# Designing a minibinder for a Eubacterium JAB domain-containing protein

The binder covers a surface formed by two helices and their adjoining loops on a JAB domain-containing protein from Eubacterium. Nonpolar side chains lie there among polar and charged ones.

Target sequence: MAVFISLHYSLRQKMMSERNFKITNLSSFDARKAYGANLLRAQKTEAVAVINLDKNMDIISTSVISHGGANFSQVSPSELIKAVMYEQPKYIIIMHNHPDGDSNPSLQDFNFTVNAKEIFNSVGFKLIDHVIIGSDSEYSMSESANKYFTD

Starting binder, with 72 residues and three helices: MTLEEFMEMTGRTAEQYLQEARDKIAKLKAQEAALENDPENSPETQRQLAYVRIALDILYEQAAELKAYIAQ

In silico complex, binder last:
């Protein structure tokens, strides 16, 4: 079975899943929060979503990475790079959830953002936001801590 | 889902995908060379080089499969 077909099949399934959401454009912070809530709030473990966006901030695809109860610090550079290499996004947003907590970022969340930014920049892509989905709340780093995305 | 179905959905041919992959490989190879020649060889340079090489490996595999598809 060809690796290309298997990888694109996975991306197509995630694109088809996105088309079941009402939100297709993530230019507004409210849209990002609502999209992330629809995608991640019901997850019982931490999961990371990588959202590929075109120049108009329309969603190209979303990949959800889950390690079965492990925290998102187990997301590898290879997994992040695989999530974006076929899509050629203009912009990337990452999202993750705090299954039983509020959406306030931890130090680990900021460190993950810095690391993800370095990874994506190294291969030619631009991370523009990290959105955190709590049990009852949402937090956009671009909205509330923009200094991580201004350079 | 087959490659043919994916091409129909996206409106792109296997040749277009292959050319796109080759263009990305060329850019990343230039970046790899620049990082390899960085005399500082900082921990940051080492990480960036590792990430570029991961991306190249992904694209080399993709390009090889596209070439095989076109040749059949």
């Amino acid at each position: 079975m060809a690796v290309f077909i298997s990888l694109h099949y996975s991306l197509r399934q995630k694109m088809m899943s996105e088309r079941n959401f009402k939100i297709t454009n993530l230019s507004s912070f409210d849209a990002r929060k609502a999209y992330g809530a629809n995608l991640l709030r019901a997850q019982k473990t931490e999961a990371v979503a990588v959202i590929n966006l075109d120049k108009n901030m329309d969603i190209i695809s979303t990949s959800v990475i889950s390690h079965g109860g492990a925290n998102f610090s187990q997301v590898s550079p290879s997994e992040l790079i695989k999530a974006v290499m076929y899509e050629q996004p203009k912009y990337i947003i990452i999202m993750h959830n705090h299954p039983d907590g509020d959406s306030n970022p931890s130090l680990q969340d900021f460190n993950f953002t810095v690391n993800a930014k370095e990874i994506f920049n190294s291969v030619g892509f631009k991370l523009i936001d990290h959105v955190i989905i709590g049990s009852d709340s949402e937090y956009s780093m671009s909205e509330s801590a923009n200094k991580y995305f201004t350079d | 889902m087959t490659l043919e179905e994916f091409m129909e959905m996206t409106g792109r041919t296997a040749e277009q995908y292959l050319q796109e992959a080759r263009d990305k490989i060329a850019k990343l190879k230039a970046q790899e060379a620049a990082l390899e020649n960085d005399p500082e060889n900082s921990p940051e340079t080492q990480r960036q080089l590792a990430y570029v090489r991961i991306a190249l490996d992904i694209l080399y595999e993709q390009a090889a499969e596209l070439k095989a598809y076109i040749a059949q």

All structures and outcomes here are computed rather than measured, so even plausible effects on binding remain predictions. Each mutant is made from, and compared with, the baseline, meaning the best design so far.

## The binder's ends and helical faces

Q: Do Met1Ile and Glu65Leu together tend to improve or spoil binding?

A: They tend to spoil predicted binding severely, and the start remains the baseline. Binder Met1, in the opening loop, has no lasting contact, while Glu65 in helix 3 rests against target Ala2, Val3 and Phe4 and hydrogen-bonds to the Val3 backbone. The mutant cannot be placed reliably. Leucine cannot make that bond, which may matter in this starting pose, but neither replacement is tested alone.

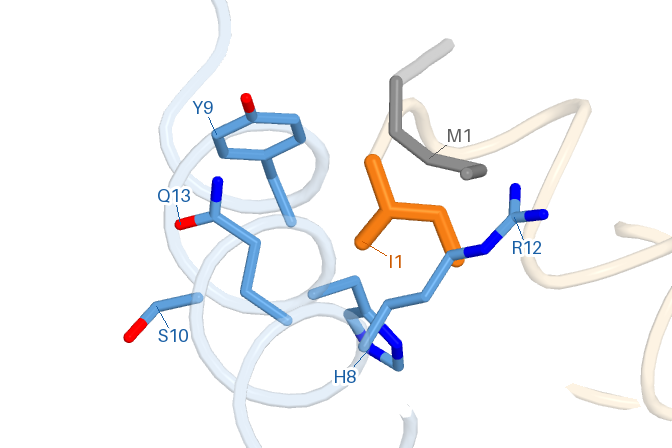
Met1Ile laid onto the earlier pose near target His8, Tyr9 and Arg12, with the old side chain gray, the new one orange and target residues blue. Only one of the repeated predictions is pictured each time, with dashes for its possible hydrogen bonds; the text goes by what most predictions agree on, which may be fewer bonds.

Q: Is binding enhanced by Lys27Glu?

A: Yes, predicted binding is greatly enhanced, and this becomes the baseline. In helix 2, lysine has no stable partner, and glutamate only grazes target Gly124. Elsewhere, binder Phe6 gains target Tyr86, and binder Lys24 reaches target Met85 and the Val123 backbone, while binder Ala55 leaves Met85. The benefit seems indirect: perhaps a negative neighbor helps position Lys24.

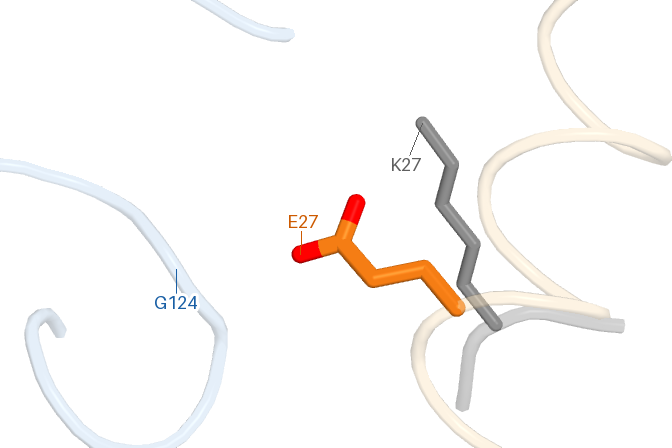
Lys27Glu beside target Gly124.

Q: If the binder carried Leu59His, would binding get stronger?

A: No, it is predicted to weaken sharply, so Leu59 stays. This helix 3 leucine lies against target Met85, whereas histidine yields no dependable pose. A polar ring probably suits the oily methionine poorly.

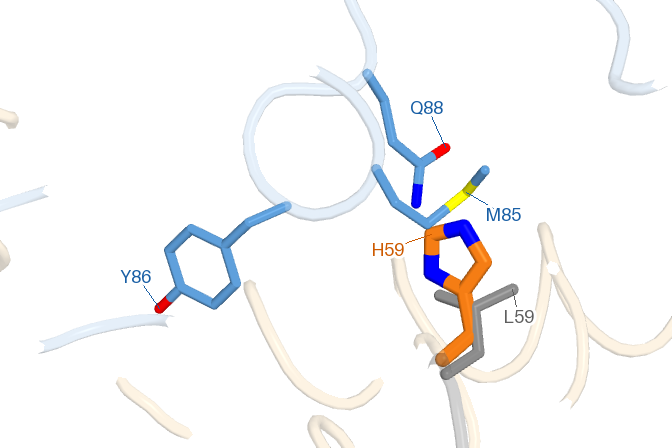
Leu59His laid onto the earlier pose, with target Met85, Tyr86 and Gln88.

Q: Good or bad for binding: Tyr69Val?

A: Neither, by prediction, and Tyr69 stays. Near the end of helix 3, tyrosine only brushes target Met1, and valine has no lasting contact, suggesting a peripheral position. Binder Tyr17 also loses its packing against target Tyr86.

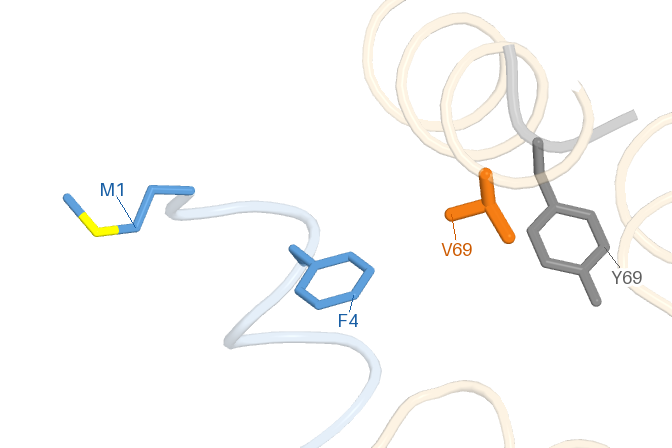
Tyr69Val with target Met1 and Phe4.

## Around target Tyr86, Gln88 and Val123

Q: Should Glu20Met with Val52Ile be considered a downgrade?

A: No, it is a predicted upgrade, and both enter the baseline. In helix 2, Met20 keeps glutamate's backbone hydrogen bond to target Gln88 and adds packing against Glu87 and Gln88. Position 52 in helix 3 skims target Ser122 and Val123 either way.

The pose shifts: binder Arg12 gains a salt bridge and Tyr17 a hydrogen bond to target Glu87, binder Glu44 moves away from like-charged target Glu118, and binder Lys24 leaves target Met85. Removing an acid near Glu87 plausibly helps, though the replacements' effects are not separated.

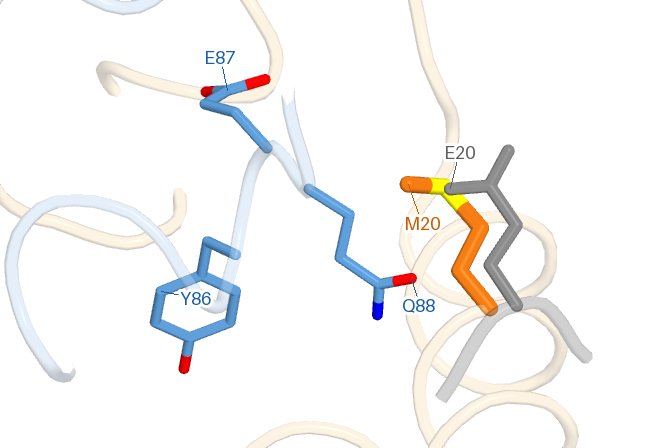
Glu20Met with target Tyr86, Glu87 and Gln88.

Q: Does Glu65Gly damage the interface?

A: No, predicted binding likely holds, and the baseline keeps Glu65. In the current pose this glutamate hydrogen-bonds to target Tyr86. Glycine makes no steady contact, so that bond appears dispensable.

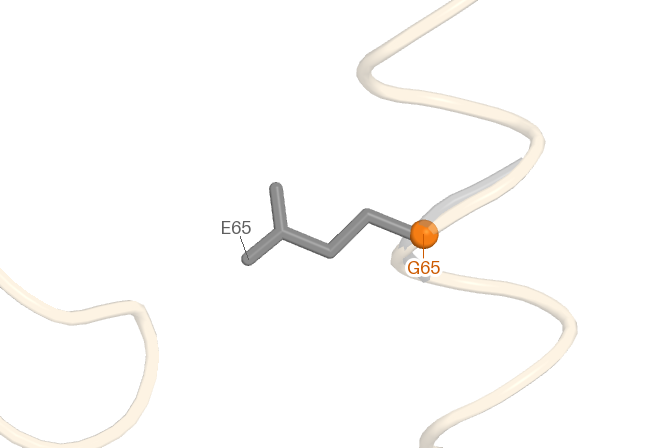
Glu65Gly, with the old binder laid onto the new pose and no target residue near enough to draw.

Q: Does Lys24Ser tend to improve or spoil binding?

A: It tends to spoil modelled binding badly, so Lys24 stays. From helix 2, lysine lies along target Gln88 and Phe125 and hydrogen-bonds to the Val123 backbone. Serine offers only a hydrogen bond to Gln88. The pose shifts, binder Tyr17 and Met20 lose hydrogen bonds, and binder Ile58 leaves target Met85. Serine is probably too short to span the two target loops.

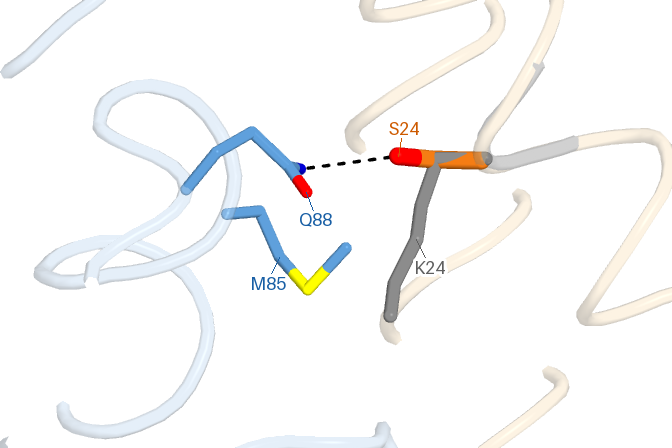
Lys24Ser with target Met85 and Gln88, the old binder laid onto the new pose.

Q: Is binding enhanced by Glu65Val?

A: No, predicted binding is essentially unaltered, and Glu65 remains. Like glycine, valine gives up the hydrogen bond to target Tyr86 without finding another partner, again suggesting that this bond contributes little.

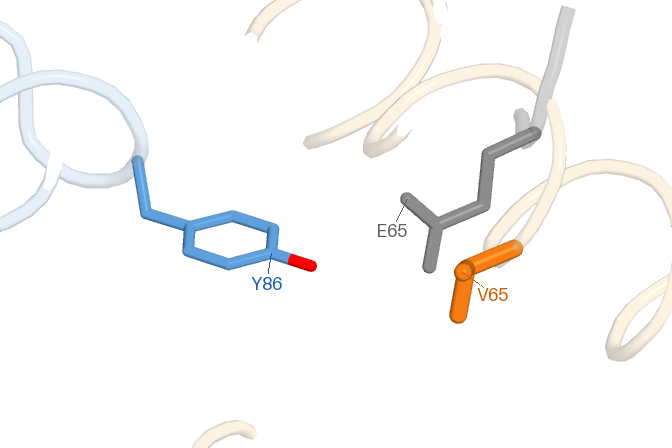
Glu65Val beside target Tyr86.

Q: If the binder carried Ile52Thr, would binding get stronger?

A: No, it is expected to stay about the same, and Ile52 is kept. Both side chains merely skim target Ser122 and Val123, which may explain why a polar one is tolerated. Binder Leu28 loses contact with Val123 at no evident cost.

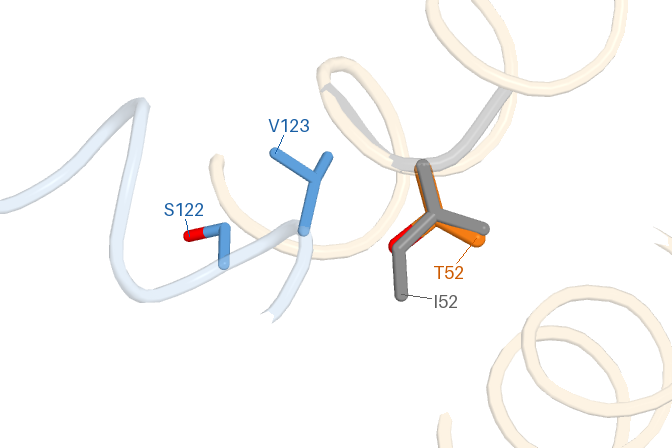
Ile52Thr with target Ser122 and Val123.

## Target Glu87 and the neighboring helices

Q: Good or bad for binding: Phe6Arg with Gln62Met?

A: Good, by prediction, and both join the baseline. In helix 1, Arg6 preserves phenylalanine's packing against target Tyr86 and Glu87 and adds a salt bridge to Glu87. In helix 3, Met62 covers target Met85 and Tyr86 as glutamine does, but is less polar. Charge pairing, better nonpolar contact or both could be responsible.

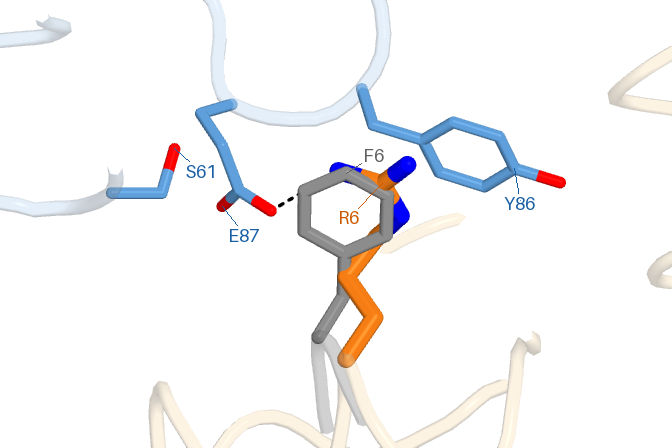
Phe6Arg with target Ser61, Tyr86 and Glu87.

Q: Should Lys24Arg be considered a downgrade?

A: No, it is predicted to be a lateral move, and Lys24 stays. Arginine still lies against target Gln88 and Phe125, but hydrogen-bonds to Gln88 instead of the Val123 backbone. Binder Arg6 loses its packing against target Glu87. Set beside serine, this suggests that a long, positive side chain matters more than the particular bond.

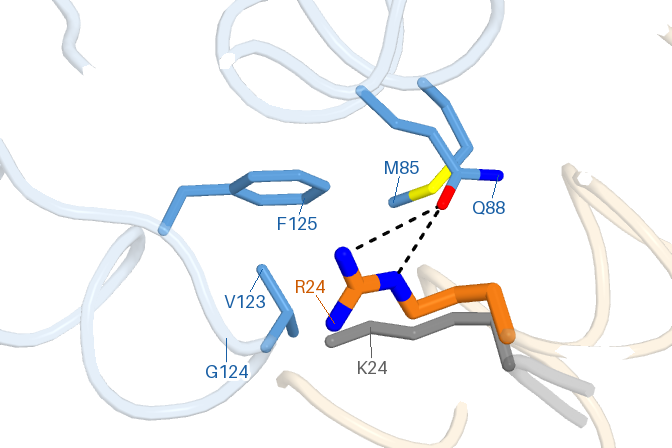
Lys24Arg with target Met85, Gln88, Val123, Gly124 and Phe125.

Q: Do Gln31Arg and Ile58Val together damage the interface?

A: No, computed binding likely holds, though neither is carried forward. In helix 2, Gln31 hardly reaches target Ser122, while arginine hydrogen-bonds to the backbones of Asn121 and Ser122. In helix 3, valine retains isoleucine's contacts with target Ile81, Lys82 and Met85. Both replacements may be neutral, or their effects may cancel.

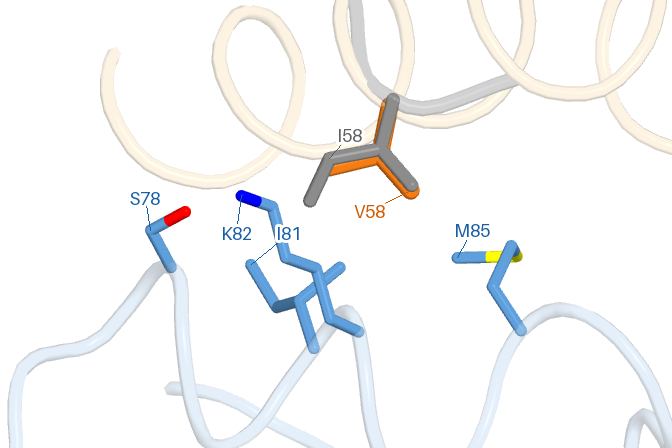
Ile58Val with target Ser78, Ile81, Lys82 and Met85.

Q: Do Arg6Phe and Thr10Asp together tend to improve or spoil binding?

A: They tend to spoil predicted binding, and the baseline stands. Position 6 trades target Tyr86 and Glu87 for Ile5 and Tyr9. Also in helix 1, Thr10 grazes target Ile60 and Glu87, whereas aspartate grazes Tyr9. Binder Arg12 and Tyr17 lose their polar links to Glu87. Since Phe6 sits against that loop in earlier baselines, repulsion between Asp10 and Glu87 is a plausible but unproven contributor.

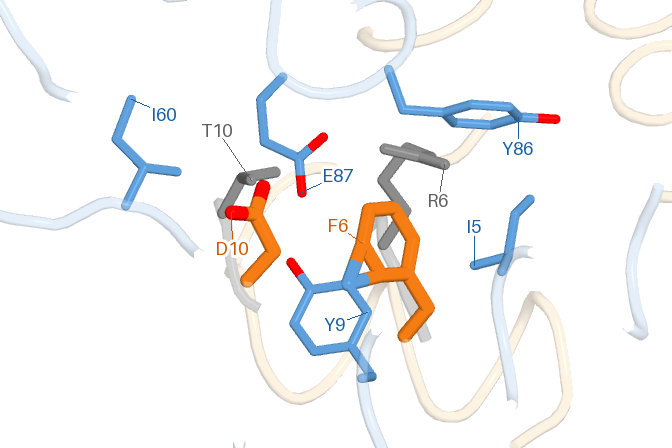
Arg6Phe and Thr10Asp with target Ile5, Tyr9, Ile60, Tyr86 and Glu87.

Q: Is binding enhanced by Tyr17Arg?

A: No, modelled binding is essentially unaltered, so Tyr17 remains. This helix 2 tyrosine rests on target Tyr86 and Glu87 and hydrogen-bonds to Glu87. Arginine instead bonds to the Tyr86 backbone and forms a salt bridge with Glu87. Binder Arg6 and Met20 lose packing against Glu87, perhaps offsetting the new charge pair.

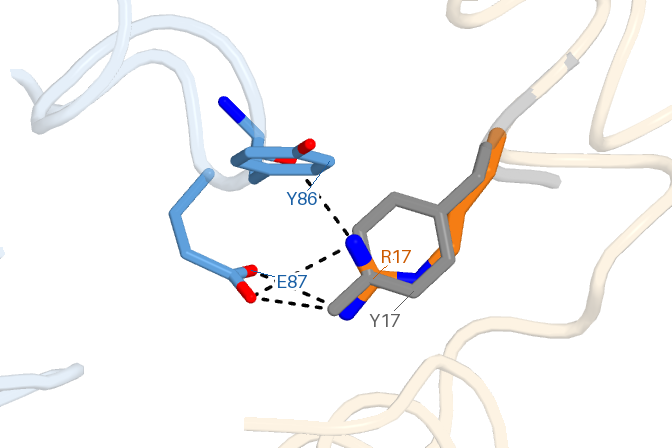
Tyr17Arg with target Tyr86 and Glu87.

## Along target Ile81 to Glu87

Q: If the binder carried Ile52Val and Met62Trp, would binding get stronger?

A: No, it is expected to stay about the same, and neither is kept. Position 52 still skims target Ser122 and Val123. Tryptophan keeps methionine's contact with target Tyr86 but not Met85, which binder Ala55 picks up. Binder Tyr17, Glu65 and Leu66 lose contacts with Tyr86, so the large ring may simply take over from its neighbors.

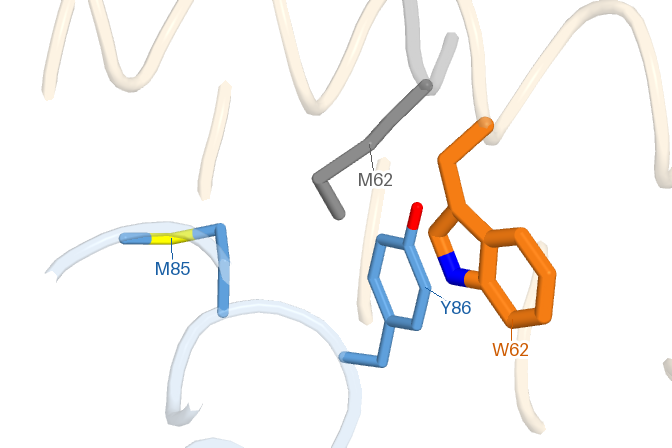
Met62Trp with target Met85 and Tyr86.

Q: Good or bad for binding: Leu66Val?

A: Neither, in the predictions, and Leu66 stays. This helix 3 leucine reaches target Tyr86, while the shorter valine does not. Binder Met62 also leaves target Met85, but binder Glu65 settles against Tyr86 and may compensate.

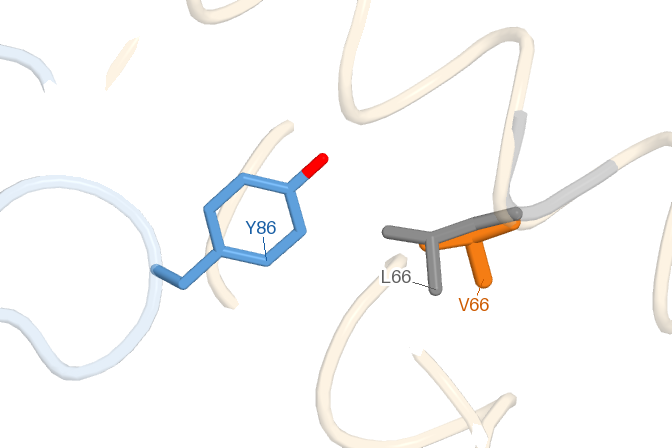
Leu66Val beside target Tyr86.

Q: Should Arg6Leu with Met9Arg be considered a downgrade?

A: No, it is essentially a lateral move in predicted binding, and the baseline is unchanged. Leu6 keeps the packing against target Tyr86 and Glu87 without the salt bridge. Further along helix 1, position 9 exchanges contact with target Ser61 for a hydrogen bond to the Ile60 backbone. Binder Arg12 and Tyr17 let go of Glu87, while binder Leu3 gains Tyr86. Other contacts can apparently substitute for the salt bridges.

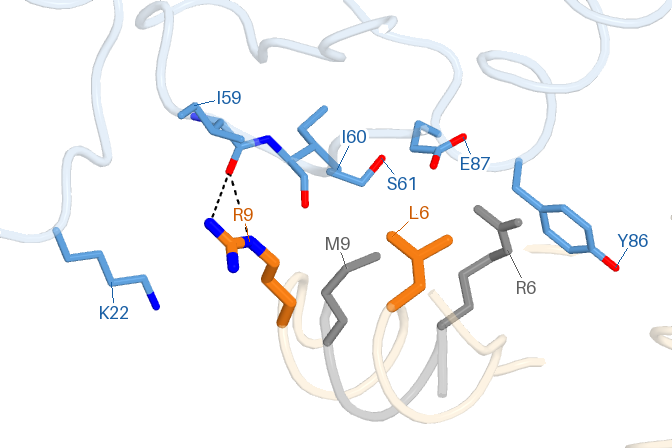
Arg6Leu and Met9Arg with target Ile60, Ser61, Tyr86 and Glu87.

Q: Do Arg6Ile and Ile58Leu together damage the interface?

A: Yes, predicted binding likely suffers, and neither is adopted. Ile6 retains target Tyr86 but loses Glu87 entirely. Leu58 retains target Ile81 and Lys82 but loses Met85. Binder Met20 and Leu66 also lose packing against the target loop. Altered branching may impair the fit at either position, but the blame cannot be assigned.

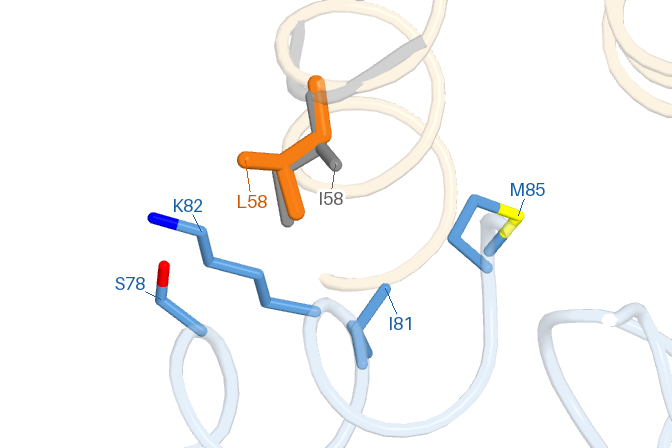
Ile58Leu with target Ser78, Ile81, Lys82 and Met85.

## The whole interface

The best design carries Phe6Arg, Glu20Met, Lys27Glu, Val52Ile and Gln62Met. It is predicted to bind far better than the start, with a confidently modelled interface.

Final sequence: MTLEERMEMTGRTAEQYLQMARDKIAELKAQEAALENDPENSPETQRQLAYIRIALDILYEMAAELKAYIAQ

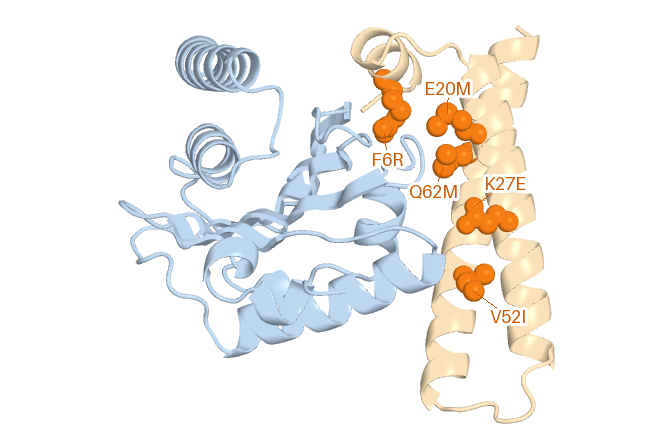
The final complex, with the target pale blue, the binder pale orange and side chains that differ from the start as orange spheres.

The predictions favor a nonpolar face on helix 3. Binder Ile54, Ile58, Leu59 and Met62 cover the target surface around Ile81, Met85 and Tyr86, while binder Tyr51 lies against target Pro77 and Ile119, and binder Arg47 pairs with target Glu118. On helix 2, they favor glutamate at 27 and a long, positive lysine or arginine at 24, reaching target Gln88 and Phe125.

Around target Glu87, they favor packing supported by positive or hydrogen-bonding partners, supplied here by binder Arg6, Arg12, Tyr17 and Met20, although the salt bridges are replaceable. Binder positions 52, 66 and 69 tolerate the replacements tried, as does 65 once it faces target Tyr86. The predictions argue against histidine at 59 and serine at 24 and, less certainly because the evidence comes from paired replacements, against an acid at 10 or combining isoleucine at 6 with leucine at 58.